Designing an antibody against the PH domain of actin filament-associated protein 1-like 2

The starting design is an antibody Fv that sits against strands and loops of the PH domain of Xenopus laevis actin filament-associated protein 1-like 2, mainly through its heavy chain. All structures and binding effects here are computed, and none has been checked by experiment.

Target sequence: ALETSNYLNVLINSQWKSRYCCIKDGQLHFYQDRNKTKNAAQPVSLIGCDIIPQPTQDHLYSFRILQNGEELATLEAKSSEDMGHWLGLLLLESG

Starting design: VH: QVQLQQSGPELVKPGASVKMSCKASGYRTVFVAMGWVKQRTGQGLEWIGEIEPYEGDVYYNEKFKDKATLTADKSSNTAYMQLSSLTSEDSAVYFCARLKNPTIPQYAYWGQGTTVTVSS VL: DIELTQSPASLSASVGETVTITCRASGNINGNLAWYQQKQGKSPQLLVYKASTLFDGVPSRFSGSGSGTQYSLKINSLQPEDFGSYYCQHRNPNPITTFGGGTKLEIK

Modelled complex:
């Protein structure tokens, strides 16, 4: 079964920070850690978004969530396999 | 489009404190910070600091560490700056500014400025 | 901490001229430099980021260049709306931000 939550690196204010990310009801949720006791950002609606890989020399597994051409988030998976897993889940929720 | 609305001008006495606000509206990029910039009449721009409005992480220019306090209210999309122990050197226009997005971390959106006048 | 030194502090030019403003960093900033324009009484506006990338909607007569510690903003064929103050700025290490002292561009 595919996992709908796990840690991703999230680009926050041009710094990469680890957040526990969960897909729920067409939204990507961000928590401080896996205990989900504290939200770390407003959820990002995935409906109608584009999910675009953006590998760079220092961040091979990074990708962006775009809404109407505007960047909502930039994320980084831990491996090629992890990235494929996340892209698949996110694209399914984007409709 | 993103718009930043700052609170109105403040006339205050030396030694007092003042708290100003900056409310964001329009598109909301959840992973970018709000910065604060000082400009005295006829002078250049000075960076005061930055706050990430959701979790409240704050970074200060060392020059302003004991002068300015940055806070935010995520429920109202409003950032605040309090200036303490005011002197005539604090008389200035104070701008808030927001980064474009996580990939372009530059101040693309600016408020209209809040004028603070410190007089006896 | 990185300091930014702009030159000249002011300059006068006529419409149609080409001007160049420089910004020197006290250490290598690896192209992490932006340029802002501020007209009198108005908020600053972003012109250039990453040394040479024009921000959306900025006229092509503006161009940025440079690397290492030396950076320039060039304005070709100066227009009446280009008069005002110009500031260089860098963010490194993030989020620490520094502005240059500014360059005032006046009509001759």
């Amino acid at each position: 079964a595919l996992e709908t939550s796990n840690y991703l690196n999230v680009l926050i204010n041009s710094q990469w920070k680890s957040r526990y990310c969960c897909i729920k009801d067409g939204q990507l949720h961000f928590y401080q850690d896996r205990n989900k006791t504290k939200n770390a950002a407003q959820p990002v609606s995935l409906i109608g978004c584009d999910i675009i890989p953006q590998p760079t020399q220092d961040h091979l597994y990074s990708f962006r969530i775009l809404q109407n051409g505007e960047e909502l988030a930039t994320l980084e998976a831990k491996s090629s396999e992890d990235m494929g897993h996340w892209l698949g889940l996110l694209l399914l929720e984007s409709g | 489009q993103v718009q930043l609305q700052q609170s109105g001008p403040e006339l205050v006495k030396p030694g007092a404190s003042v708290k100003m606000s900056c409310k964001a509206s329009g598109y909301r990029t959840v992973f970018v910070a709000m910065g604060w910039v000082k400009q005295r009449t006829g002078q250049g721009l000075e960076w005061i600091g930055e706050i990430e409005p959701y979790e409240g992480d704050v970074y200060y220019n060392e020059k302003f560490k004991d002068k300015a306090t940055l806070t935010a209210d995520k429920s109202s999309n409003t950032a605040y700056m309090q200036l303490s122990s005011l002197t005539s050197e604090d008389s200035a226009v104070y701008f808030c500014a927001r980064l474009k997005n996580p990939t372009i971390p530059q101040y693309a959106y600016w408020g209209q400025g809040t004028t603070v006048t410190v007089s006896s | 901490d990185i300091e930014l030194t702009q030159s000249p502090a002011s300059l006068s030019a006529s419409v149609g001229e080409t001007v160049t403003i420089t910004c020197r960093a006290s250490g290598n900033i690896n192209g992490n430099l932006a340029w802002y324009q501020q007209k009198q009484g108005k908020s600053p506006q972003l012109l250039v980021y990453k040394a040479s990338t024009l921000f959306d909607g900025v006229p092509s007569r503006f161009s940025g260049s440079g690397s290492g510690t030396q950076y320039s903003l060039k304005i070709n064929s100066l227009q009446p709306e280009d008069f005002g103050s110009y500031y260089c700025q860098h963010r490194n290490p993030n989020p620490i931000t520094t502005f240059g002292g500014g360059t005032k561009l006046e009509i001759k």

Numbering runs sequentially along each chain. In CDR-H1, heavy-chain F31 lies against target V10, I12, F30, A41 and A73. In CDR-H2, heavy-chain Y54 covers the target loop from N39 to Q42, and heavy-chain E55 forms a salt bridge with target R19. CDR-H3 meets the target around L11, E70 and E71, while light-chain N94 reaches target S14 and Q15.

1. Problem: If I introduce heavy-chain T29H, does predicted binding go down? Solution: Yes, it drops sharply. This CDR-H1 threonine only grazes target E71 and L72, yet with histidine the antibody has no reliable placement. The site may have little room for a ring.

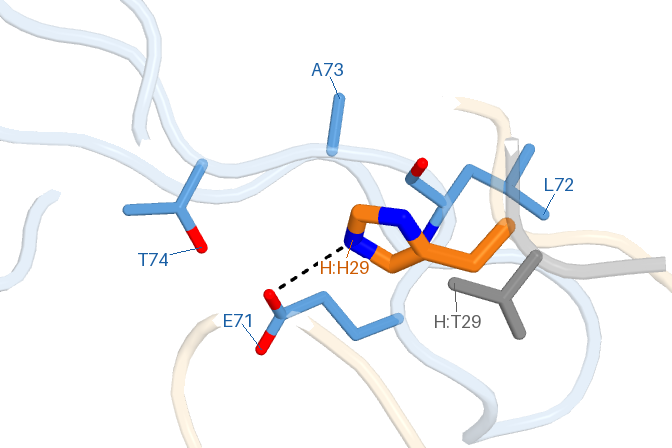
Heavy-chain T29H, with the old side chain gray, the new one orange, and target E71, L72, A73 and T74 blue. These views use one predicted model apiece and draw its polar contacts as dashes; the text goes by what most predictions agree on, which may be fewer bonds.

2. Problem: Is the heavy-chain R28T variant predicted to bind less well than the best design so far? Solution: Yes, less well. The CDR-H1 arginine has no lasting target contact, and threonine merely brushes target L72. A positive charge is removed, but the contacts do not explain the loss.

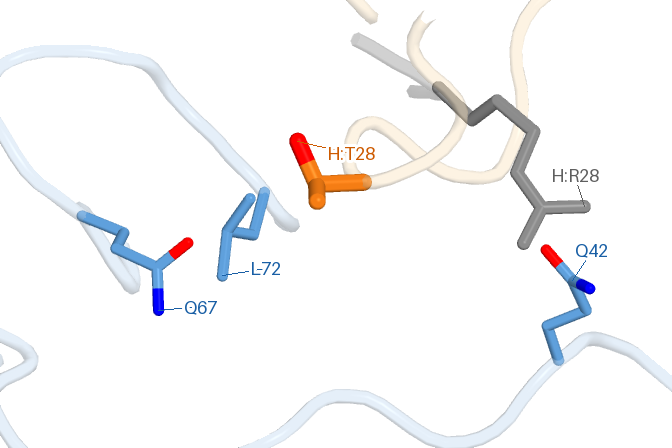
Heavy-chain R28T with target Q42, Q67 and L72.

3. Problem: Which direction does predicted binding move with heavy-chain T103D? Solution: Steeply downward. In CDR-H3, threonine hydrogen-bonds to target E71 and T74, and its backbone also bonds to that glutamate. The aspartate variant cannot be placed with confidence, plausibly because it brings a negative charge beside target E71.

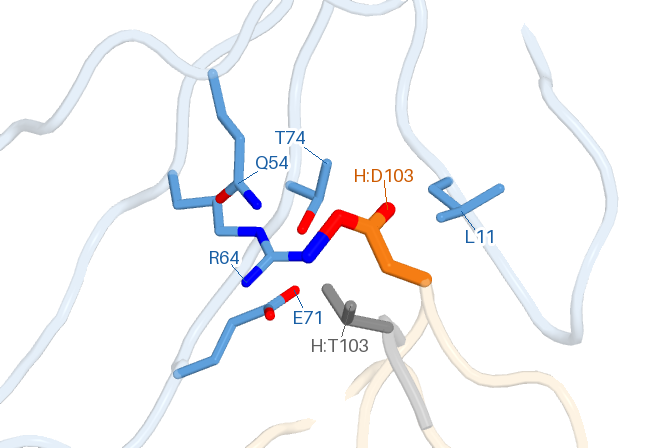
Heavy-chain T103D with target R64, E71 and T74.

4. Problem: So if I introduce heavy-chain P102L, does modelled binding go down? Solution: Yes, a long way. This CDR-H3 proline rests against target L11 and E71, whereas leucine leaves the binding geometry uncertain. Proline restricts the backbone, so it may hold the loop in a shape that fits these strands.

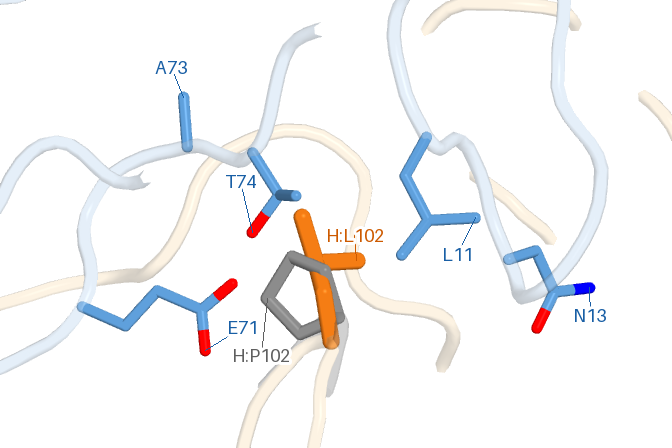
Heavy-chain P102L with target L11, N13 and E71.

5. Problem: Is the variant with heavy-chain T103D and light-chain F55L/P93S expected to bind less well than the best design so far? Solution: Yes, far less well. Neither original light-chain residue, in CDR-L2 and CDR-L3 respectively, touches the target steadily, and the variant yields no dependable complex. Heavy-chain T103D, which replaces a hydrogen-bonding partner of target E71 and T74, fares similarly alone, so we learn little about its companions.

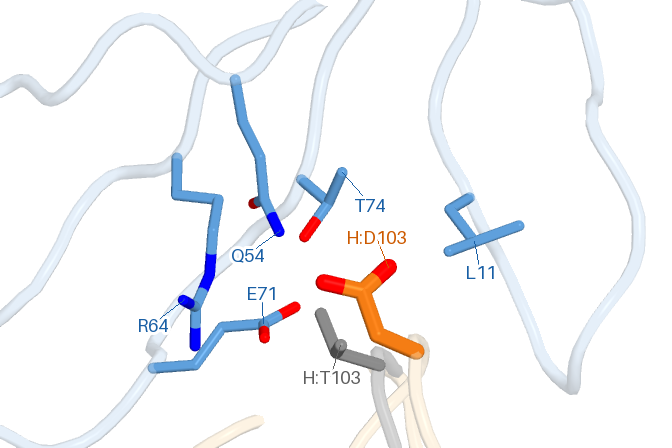
The heavy-chain T103D replacement with target L11, E71 and T74.

6. Problem: Which direction does computed binding move with heavy-chain P105A? Solution: Nowhere; it stays about flat. In CDR-H3, proline leans on target S14, while alanine leans on target N13, which loses its hydrogen bond from heavy-chain E50. These changes may roughly cancel. The starting design remains the best design so far.

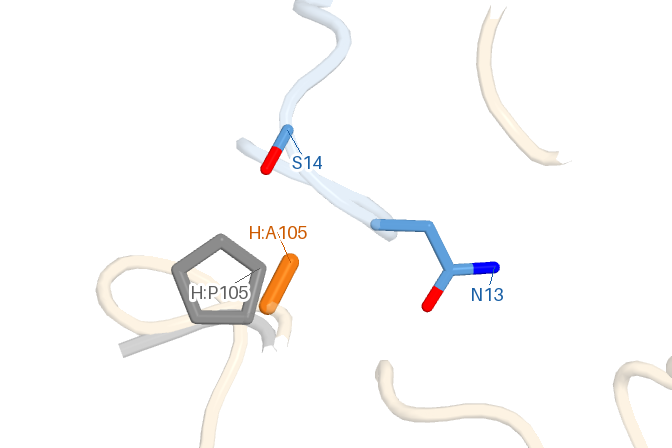
Heavy-chain P105A with target N13 and S14.

7. Problem: If I introduce heavy-chain V30D, does predicted binding go down? Solution: No, it goes up greatly. The CDR-H1 valine only skims target Q42, V44 and L72. Aspartate nestles against target A41 and hydrogen-bonds to the backbone of target Q42, while heavy-chain Y27 gains contact with target E70. Exchanging a loose nonpolar contact for a directional bond probably anchors the loop. This replacement is carried forward.

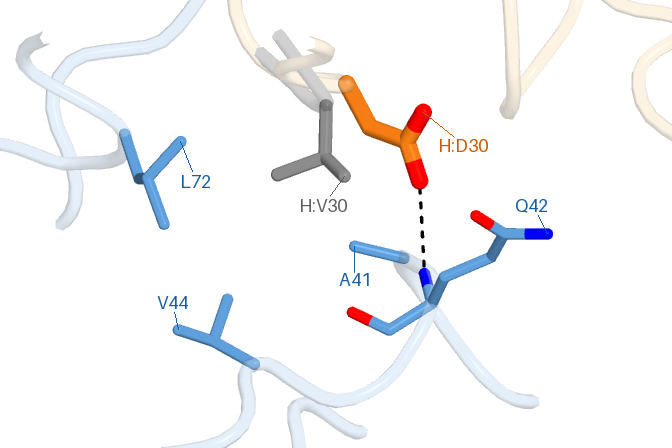
Heavy-chain V30D with target A41, Q42, V44 and L72.

8. Problem: Is the heavy-chain T29S/K100Y/N101S variant predicted to bind less well than the best design so far? Solution: Yes, less well. Heavy-chain S29 preserves threonine's packing and hydrogen bond at target L72, and heavy-chain S101 still lies against target E71. Heavy-chain K100 now only lightly touches target E70, and tyrosine finds no steady partner. Losing a positive charge near that glutamate may matter, though no replacement is isolated here.

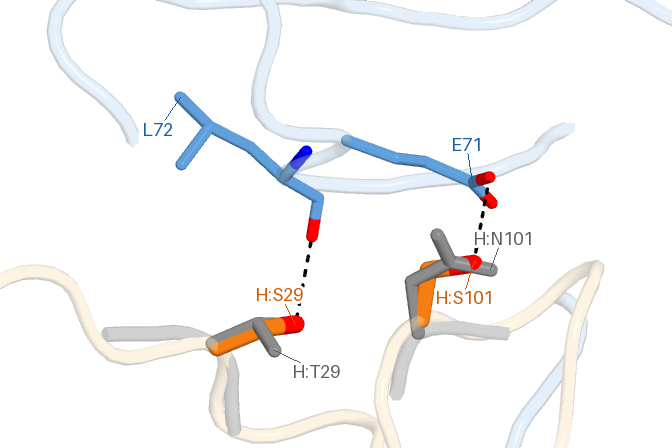
Heavy-chain T29S/N101S with target E71 and L72.

9. Problem: Which direction does modelled binding move with heavy-chain R98D? Solution: Far downward. This arginine at the base of CDR-H3 makes no consistent target contact, so contacts cannot explain why the variant lacks a trustworthy placement. Reversing the charge might disturb the loop's support.

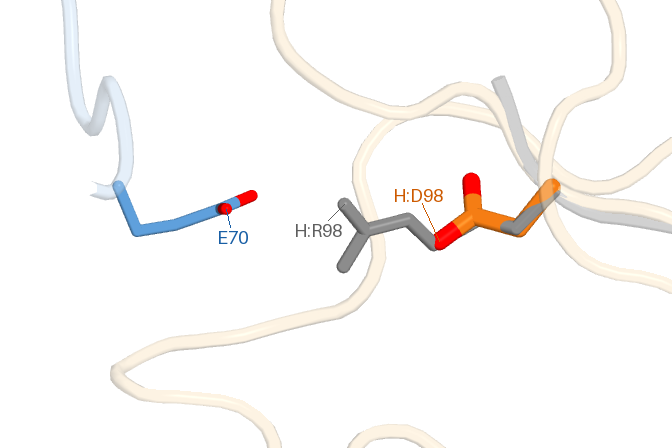
Heavy-chain R98D laid onto the earlier design's pose, with target E70.

10. Problem: So if I introduce light-chain P93S, does predicted binding go down? Solution: No, it goes up. Proline makes only glancing contact with target N13, S14 and Q15, whereas the serine's backbone hydrogen-bonds to target Q15. Bonds also form from the heavy-chain A33 backbone to target N13, and from light-chain R91 to target S14. Removing the proline ring may let CDR-L3 settle onto this turn. The replacement is kept.

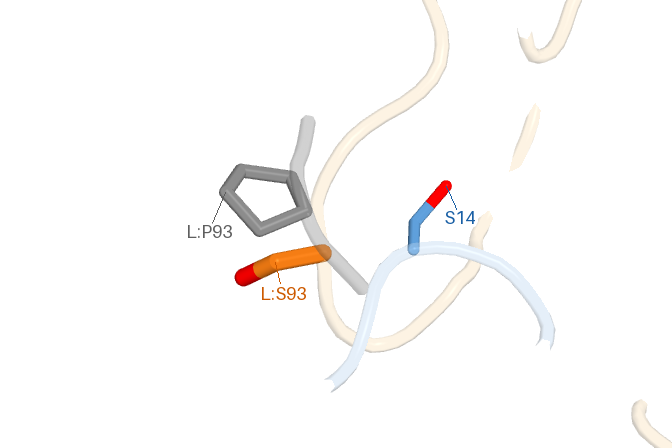
Light-chain P93S with target S14.

11. Problem: Is the heavy-chain V32N/Y54W/T103N variant expected to bind less well than the best design so far? Solution: Yes, much less well. Beforehand, the valine grazes target N13, the tyrosine covers target N39 through Q42, and the threonine engages target E71 and T74. Afterward, no convincing arrangement emerges. Larger side chains at two closely fitted sites could be responsible, but their effects cannot be separated.

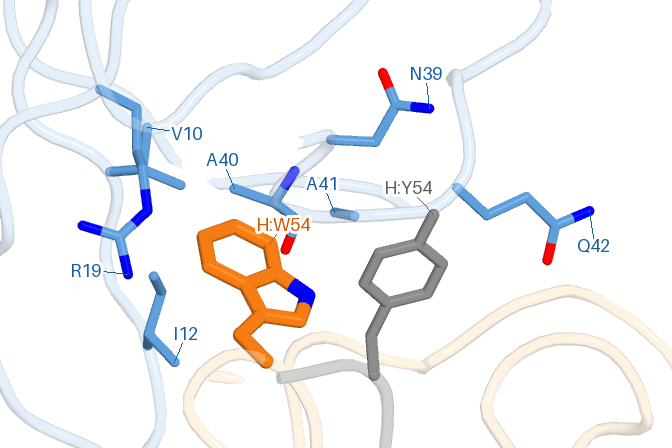
Heavy-chain Y54W with target N39, A40, A41 and Q42.

12. Problem: Which direction does computed binding move with heavy-chain Y27F/D30W/Y54S? Solution: Sharply downward. The replacements remove a hydroxyl from the ring beside target E70, substitute bulk for the aspartate bonded to target Q42, and strip the ring from target N39 through Q42. The resulting complex is too uncertain to read, and any of these could contribute.

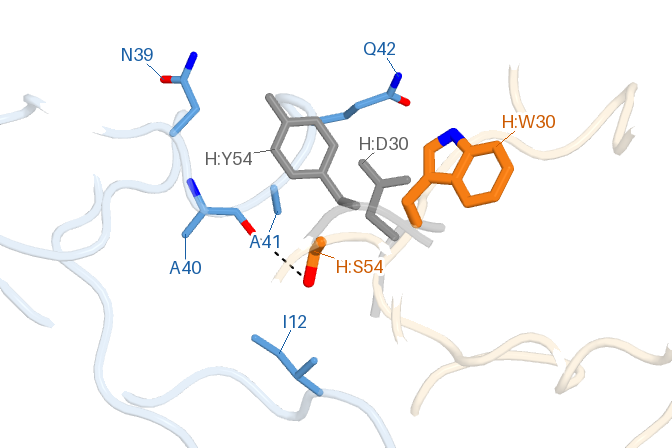
Heavy-chain D30W/Y54S with target I12 and N39 through Q42.

13. Problem: If I introduce light-chain R91H, does predicted binding go down? Solution: Yes, it drops heavily. This CDR-L3 arginine hydrogen-bonds to target N13 and S14, and the histidine variant has no well-defined docking position. In these surroundings, the shorter side chain may leave the target's polar turn short of partners.

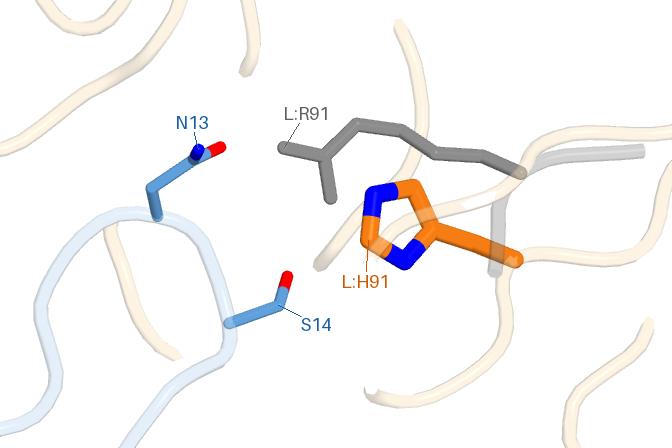
Light-chain R91H with target N13 and S14.

14. Problem: Is the variant with heavy-chain T29S/L99Q and light-chain R91H predicted to bind less well than the best design so far? Solution: No, it is predicted to bind better. Heavy-chain S29 keeps the hydrogen bond to the target L72 backbone. Light-chain H91 bonds to target S14 but not N13. In CDR-H3, however, heavy-chain Q99 hydrogen-bonds to that asparagine, which leucine hardly reaches. Heavy-chain R28, E52 and Y59 gain bonds to target Q42, N13 and Q15 respectively, while the backbones of heavy-chain A33 and light-chain N94 lose theirs to target N13 and Q15. Glutamine may supply what histidine gives up, but the gain belongs to the combination, which is carried forward whole.

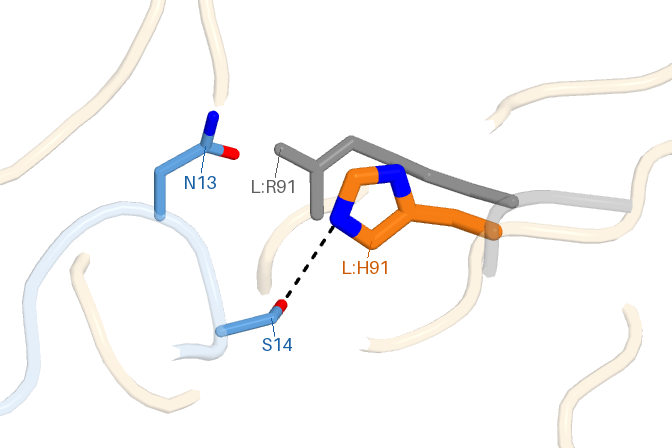
Light-chain R91H in the combined variant, with target N13 and S14.

15. Problem: Which direction does modelled binding move with heavy-chain S29R? Solution: Downward. Serine's hydrogen bond to the target L72 backbone disappears, and arginine finds no stable substitute, although the light-chain N94 backbone regains its bond to target Q15. Together with the histidine result at this position, this suggests that a small hydroxyl side chain suits the site.

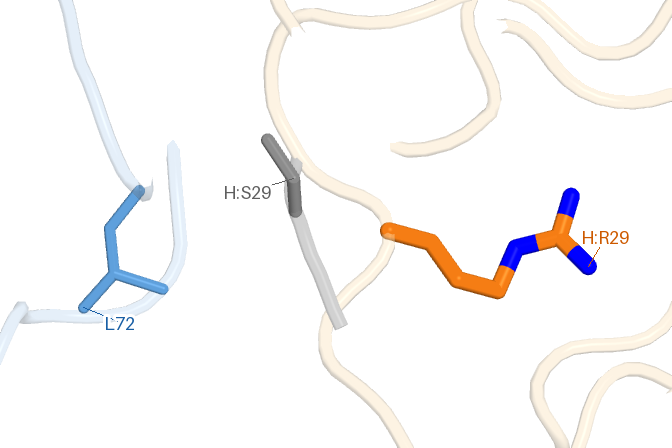
Heavy-chain S29R with target L72.

16. Problem: So if I introduce heavy-chain P102I, does predicted binding go down? Solution: Yes, it drops. The antibody shifts: where proline rests on target L11 and E71, isoleucine meets target F30 and Q42 and bonds backbone to backbone with target N13. Heavy-chain D30 and V32 gain contacts with target Q42, and heavy-chain N101 bonds to the target E71 backbone. However, heavy-chain Y27, R28 and S29 lose contacts with target E70, Q42 and L72 respectively. As with leucine, the likely lesson is that proline keeps the loop in register.

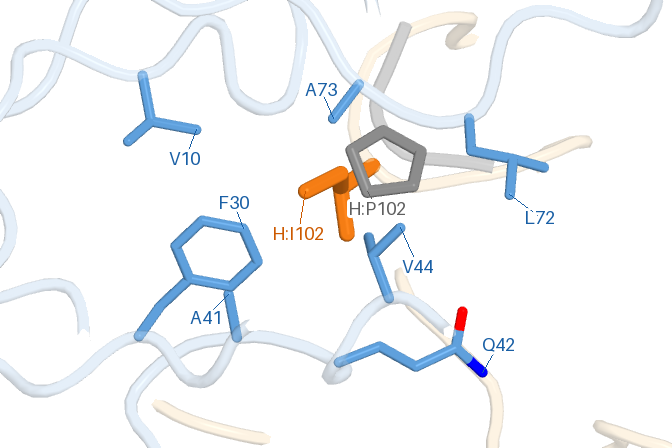
Heavy-chain P102I, with the old binder laid onto the new pose, beside target V10, F30 and Q42.

The best design overall is variant 14, carrying heavy-chain T29S/V30D/L99Q and light-chain R91H/P93S. It is predicted to bind far better than the starting design, and its interface is modelled with confidence.

Final design: VH: QVQLQQSGPELVKPGASVKMSCKASGYRSDFVAMGWVKQRTGQGLEWIGEIEPYEGDVYYNEKFKDKATLTADKSSNTAYMQLSSLTSEDSAVYFCARQKNPTIPQYAYWGQGTTVTVSS VL: DIELTQSPASLSASVGETVTITCRASGNINGNLAWYQQKQGKSPQLLVYKASTLFDGVPSRFSGSGSGTQYSLKINSLQPEDFGSYYCQHHNSNPITTFGGGTKLEIK

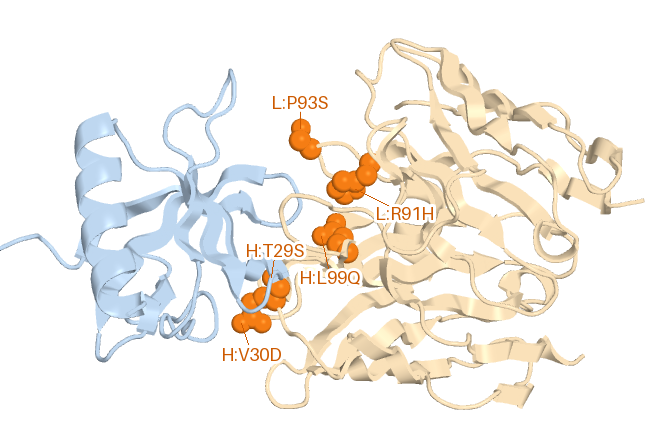
The final complex, with the target pale blue, the binder pale orange, and side chains that differ from the start as orange spheres.

What, then, does this target want from a binder? The predictions favor aromatic packing surrounded by well-placed hydrogen bonds. Heavy-chain F31 covers the nonpolar patch around target V10, I12 and F30, and heavy-chain Y54 covers the neighboring loop, though neither is tested alone. The target backbone at L72 and Q42 favors short polar partners: serine or threonine at heavy-chain 29, and aspartate at heavy-chain 30. Near target L11, E71 and T74, the preferred residues are heavy-chain P102 and T103.

Around target N13 to Q15, the predictions favor serine at light-chain 93 and a polar network that includes heavy-chain Q99 together with light-chain H91. Complementary charges complete the modelled interface, with heavy-chain E52 and D57 facing target K17, heavy-chain E55 facing target R19, and heavy-chain K100 facing target E70.

The predictions argue against bulk at heavy-chain 29, aspartate at heavy-chain 98 or 103, threonine at heavy-chain 28, and leucine or isoleucine at heavy-chain 102. They also disfavor shortening light-chain R91 to histidine on its own, so replacements around the target's polar turn are best judged together.